# Shaping a minibinder for N-formylglutamate amidohydrolase

The surface this binder covers on N-formylglutamate amidohydrolase, an enzyme from Pseudomonadota, is mostly loops, with some helix and strand. It mixes arginines, small nonpolar side chains and glycine-rich stretches of accessible backbone.

Target sequence: MQLLPTASDHEALDYRPPERQTAPAVVASPHSGSVYPARFLAQTAVPLAALRRAEDAFVDELFAAAPGLGIPFLAARFPRSFVDANREPYELDPGMFEGPLPRPLNHRTTRVAAGLGMMPRVAASGEAIYRGRVPSEEIEHRLETCWRPYHTALSTLVEQTHRQFGTALLIDAHSMPSSASGVGPRERDHRVDIVLGDNHGESCAPDLVDSAERWFAAHGLKVQRNQPYAGGFTTQRYGRPGLNRHALQIEINRSLYMDEGRHHKLANAANIERIMTGFLEEIASQALAVLLPRPLAAE

The binder has 81 residues and three helices, and starts as: DAALKQYVFELVKKKKAENGGKERDADDAKQIFIEFAKVYAEANGLNVPPLTEETKEDDYTPDTKRAYRAFLQFLRILLWQ

All structures and binding effects here are computed predictions, not measurements. Each mutant is built on the running best and compared with it.

1. Does binding rise with Leu78Asp? In the binder's third helix, Leu78 rests against target Val183. Result: no, predicted binding falls, and Leu78 stays. The mutant has no reliable bound structure, plausibly because a charged carboxylate is a poor neighbor for valine.

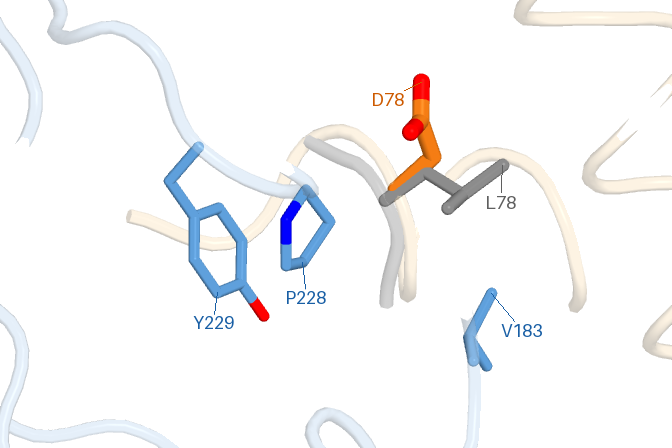
Leu78Asp near target Val183, Pro228 and Tyr229, with the old side chain gray, the new one orange and target residues blue. These views use one predicted model apiece and draw its polar contacts as dashes; the text goes by what most predictions agree on, which may be fewer bonds.

2. Should Lys5Leu be carried forward? Lys5, in the first helix, lies against target Val183 and hydrogen-bonds to the backbone of Ser179 and Ser181. Result: yes, predicted binding improves greatly, making this the running best. Leucine keeps only the Val183 contact, and binder Phe9 loses touch with target Gly184. A nonpolar partner for the valine seems worth more than those hydrogen bonds.

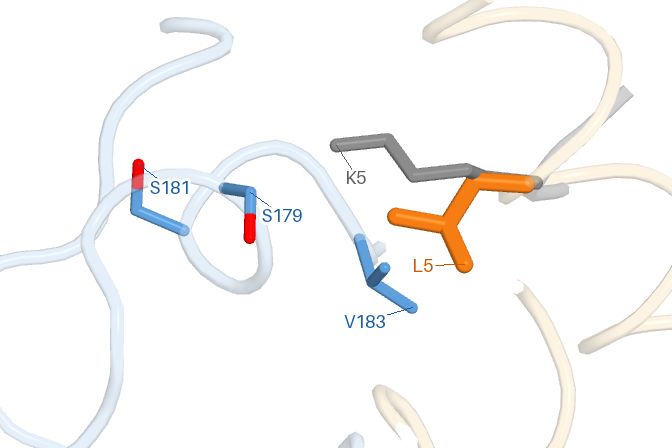
Lys5Leu with target Ser179, Ser181 and Val183.

3. Is binding worse or better with Gln81Asn? The binder's last residue touches target Tyr229 and Gly231 and hydrogen-bonds to Asn86, Ala230, Gly231 and Gln249. Result: neither; predicted binding is about the same, and Gln81 stays. The shorter amide loses the Ala230 bond but keeps the others and adds a backbone bond to target Arg87, which may even things out.

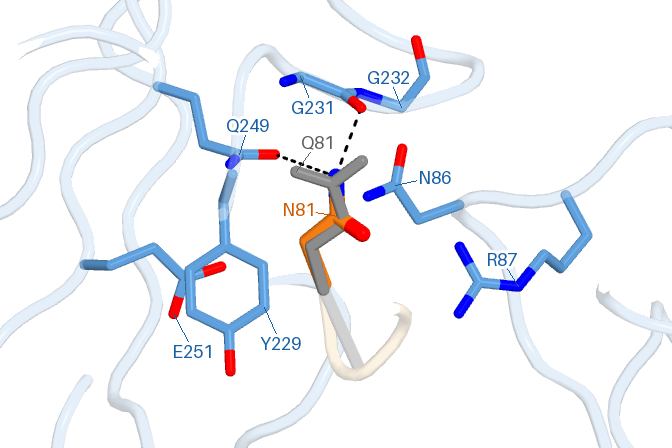
Gln81Asn with target Asn86, Arg87, Tyr229, Gly231 and Gln249.

4. Does the binder hold on as well with Leu5Phe and Asp25Leu? Leu5 touches target Val183, while Asp25, in a binder loop, forms a salt bridge with target Arg108. Result: no, it is predicted to hold far less well, and both are dropped. No dependable binding arrangement emerges. Crowding by the ring, loss of the charge pair, or both could be responsible.

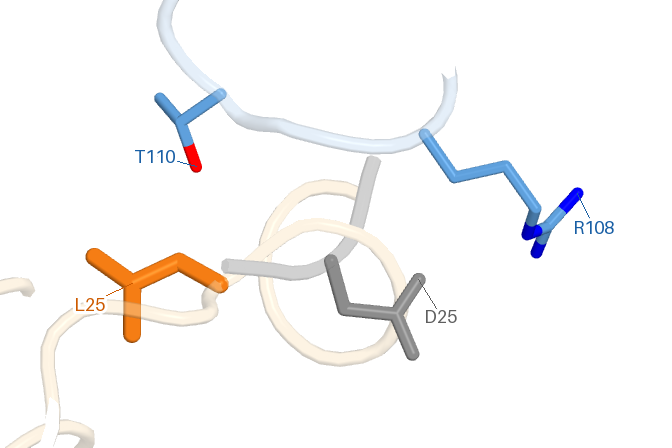
Asp25Leu with target Arg108 and Thr110.

5. Are Leu78Phe and Leu79Ala likely to hurt? In the third helix, Leu78 meets target Val183, while Leu79 lies against target Thr110 and Arg111 and bonds through its backbone to Arg87. Result: yes, predicted binding suffers badly, so both leucines remain. The mutant cannot be placed with confidence. One replacement adds bulk and the other removes it, and either might spoil the fit.

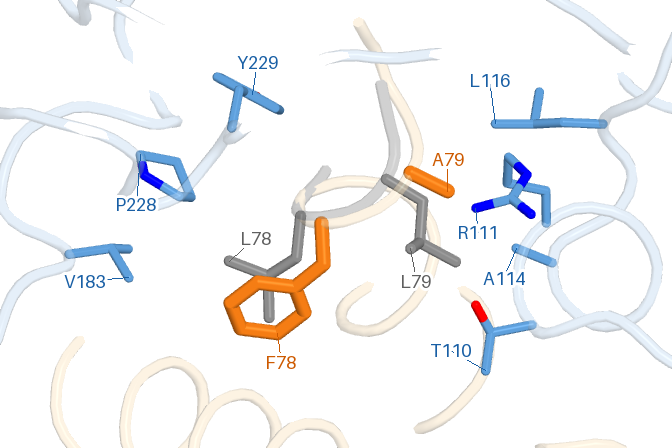
Leu78Phe and Leu79Ala with target Thr110, Arg111 and Val183.

6. Is Arg76Leu enhancing, neutral or detrimental? Arg76, in the third helix, contacts target Ala114, Leu116 and Val122 and hydrogen-bonds to the Ala114 backbone. Result: detrimental to predicted affinity, so Arg76 stays. Leucine touches target Leu116, Val122 and Ala124 but loses Ala114. Nonpolar contact alone apparently cannot replace arginine's reach and hydrogen bond.

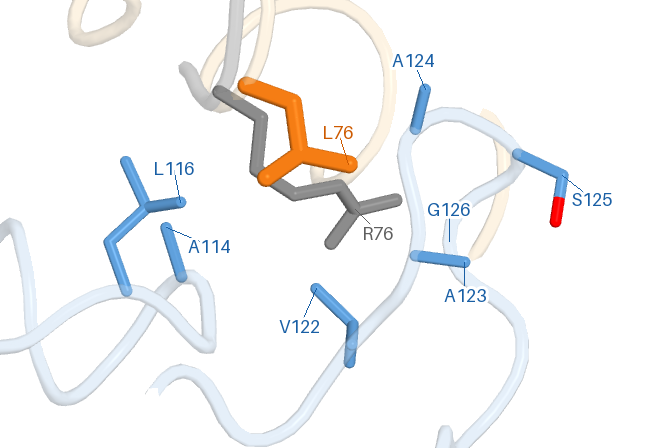
Arg76Leu with target Ala114, Leu116, Val122 and Ala124.

7. Does binding rise with Gln6Ile? From the first helix, Gln6 hydrogen-bonds to the backbone of target Gly184. Result: no, predicted binding falls, and Gln6 is kept. Isoleucine only grazes target Gly182, and its side chain cannot hydrogen-bond, which probably explains the drop.

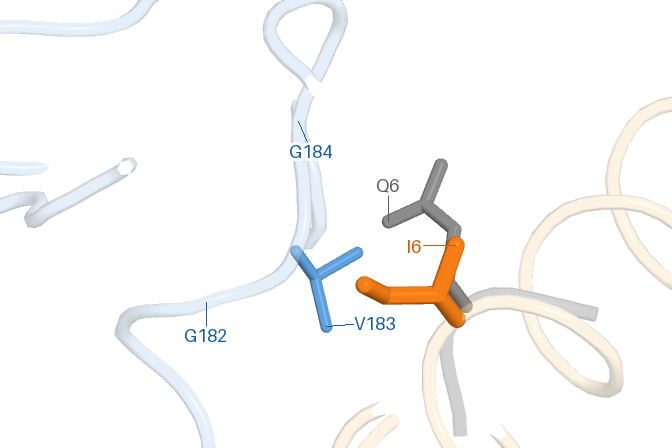
Gln6Ile with target Gly182, Val183 and Gly184.

8. Should Lys13Leu go into the next round? Lys13, in the first helix, just brushes target Gln227. Result: yes, it boosts predicted binding and joins the running best. Leucine makes equally little contact, but binder Phe9 regains target Gly184, and binder Glu10 forms a salt bridge with target Arg186. The benefit may be indirect, through how the helix sits.

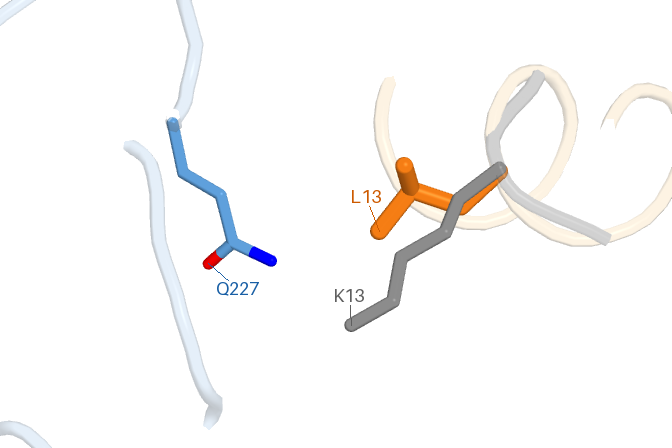
Lys13Leu with target Gln227.

9. Is binding worse or better with Leu72Phe? Leu72, in the third helix, hardly reaches target Ala113 and Ala114. Result: neither; modelled binding is essentially unchanged, and Leu72 stays. The ring settles against both alanines, yet this extra contact brings no evident benefit.

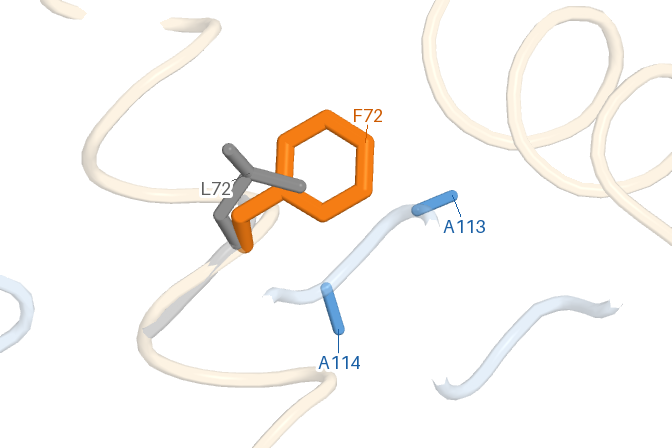
Leu72Phe with target Ala113 and Ala114.

10. Does the Leu75Ala mutant hold on as well as before? Leu75, in the third helix, sits against target Ala114. Result: no, its predicted hold is far weaker, so Leu75 remains. Alanine scarcely reaches Ala114. Binder Arg76 also loses that residue, and binder Phe9 loses target Pro228, while new contacts appear elsewhere. Leucine's bulk probably helps seat the whole binder.

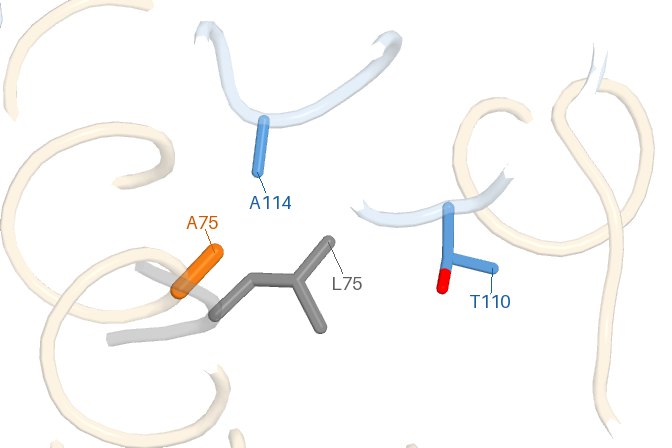
Leu75Ala with target Thr110 and Ala114.

11. Are Leu79Glu and Gln81His likely to hurt? Leu79 lies against target Thr110 and Arg111, and Gln81 hydrogen-bonds to target Ala230, Gly231 and Gln249. Result: yes, predicted binding drops sharply, and neither is kept. Glutamate adds a bond to Thr110 and a salt bridge with Arg111, while histidine trades glutamine's bonds for one to target Glu251. Binder Arg76 loses its bond to target Ala114. The new polar pairs may not repay the cost of shedding water, though neither replacement can be blamed alone.

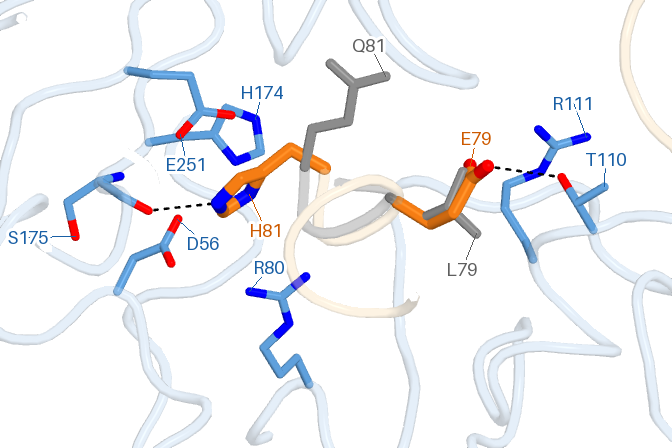
Leu79Glu and Gln81His with target Thr110, Arg111 and Glu251.

12. Is Arg76Ser with Gln81Phe enhancing, neutral or detrimental? Both original side chains bond to target backbone, Arg76 at Ala114 and Gln81 at Ala230 and Gly231. Result: detrimental in the prediction, so the running best stands. Serine touches only target Leu116. Phenylalanine contacts target Arg87, Arg111, Tyr229, Gly231 and Gly232 but lacks glutamine's side-chain bonds. Mutant 6 suggests that losing Arg76 contributes.

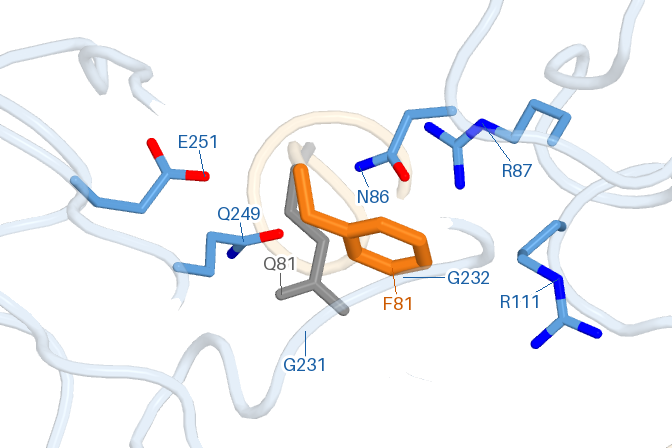
Gln81Phe with target Arg87, Arg111, Gly231 and Gly232.

13. Does binding rise with Leu79Gln? Leu79 contacts target Thr110 and Arg111, with its backbone bonded to Arg87. Result: no, computed binding falls, and Leu79 stays. Glutamine retains Arg87 and Arg111 but loses Thr110. A polar amide seems less suited than leucine to the carbon-rich parts of these side chains.

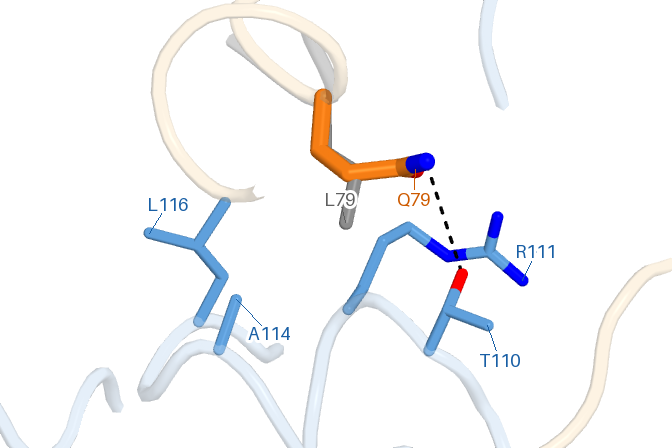
Leu79Gln with target Thr110, Arg111, Ala114 and Leu116.

14. Should Glu23Leu and Gln81Tyr be carried forward? Glu23, in a binder loop, forms a salt bridge with target Arg111, and Gln81 bonds to target Ala230, Gly231 and Gln249. Result: optional; predicted binding seems unaffected, and the running best is unchanged. Leucine meets target Thr110, while tyrosine lies against target Arg87, Tyr229, Gly231 and Gly232. New packing may offset the lost polar contacts, or the two replacements may cancel.

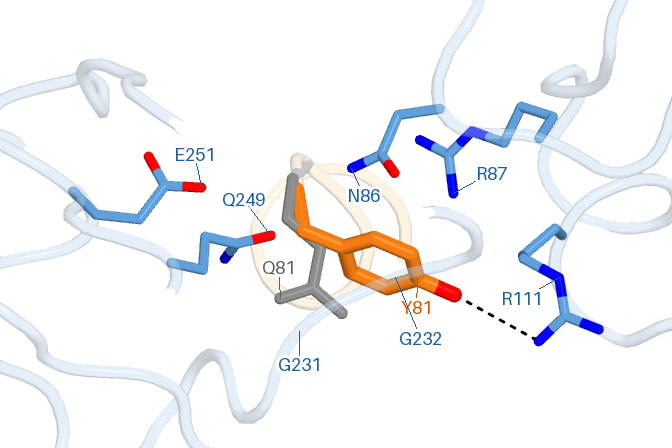
Gln81Tyr with target Arg87, Gly231, Gly232 and Gln249.

15. Is binding worse or better with Leu79Val? Leu79 spans target Thr110 and Arg111. Result: worse, by prediction, so leucine is kept. Valine holds Arg111 and the backbone bond to target Arg87 but loses Thr110. Being nonpolar is apparently not enough, and length and shape matter too.

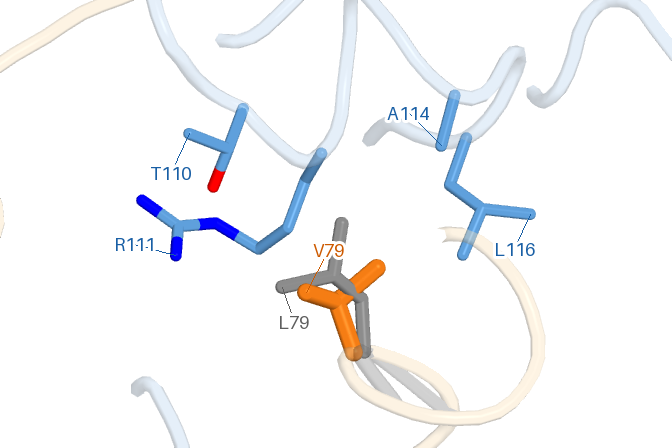
Leu79Val with target Thr110, Arg111, Ala114 and Leu116.

16. Does the binder hold on as well with Val12Met and Arg24Pro? Val12, in the first helix, has no steady target contact, and loop residue Arg24 skims target Thr109 and Thr110. Result: yes, it is predicted to hold far better and becomes the running best. Methionine grazes Thr110, which now hydrogen-bonds to the backbone of binder Pro24 and Asp25 and touches binder Leu75. Proline may stiffen the loop, and it removes a positive charge near target Arg111, but methionine's share cannot be separated.

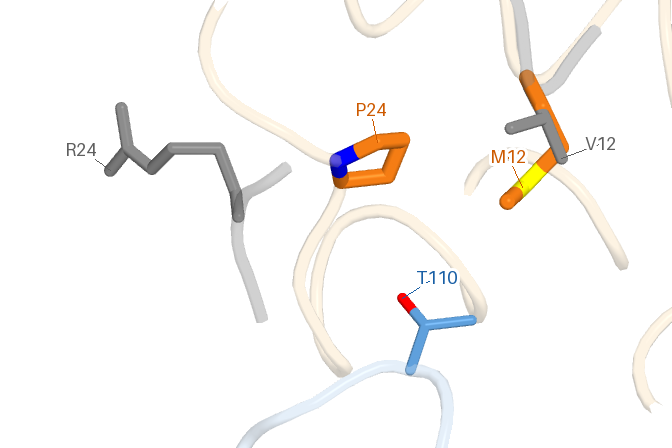
Val12Met and Arg24Pro with target Thr110.

Mutant 16 is the overall best, with far stronger predicted binding than the start. It carries Lys5Leu, Val12Met, Lys13Leu and Arg24Pro: DAALLQYVFELMLKKKAENGGKEPDADDAKQIFIEFAKVYAEANGLNVPPLTEETKEDDYTPDTKRAYRAFLQFLRILLWQ

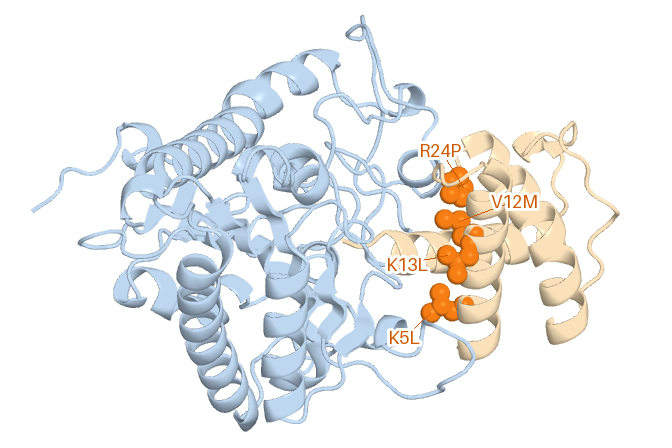
The final complex, with the target pale blue, the binder pale orange and side chains that differ from the start as orange spheres.

What does this target want? The predictions favor a third helix with leucines at 75, 78 and 79, facing target Ala114, Val183 and the Thr110–Arg111 pair respectively, and an arginine at 76 to reach target backbone. Binder Trp80, never varied, nestles among target Ala54, Arg80, Tyr229 and their neighbors. Binder positions 72 and 81 look more tolerant, accepting phenylalanine and asparagine respectively.

In the first helix, the predictions favor leucines at 5 and 13 and a hydrogen-bonding glutamine at 6, with Phe9 and Glu10 supplying further contacts. Binder Met12 and Pro24 are favored as a pair around target Thr110. They argue against charge at binder position 78, smaller or polar side chains at 79, trimming Leu75, combining Phe5 with Leu25, and giving up the hydrogen bonds of Gln6 or Arg76.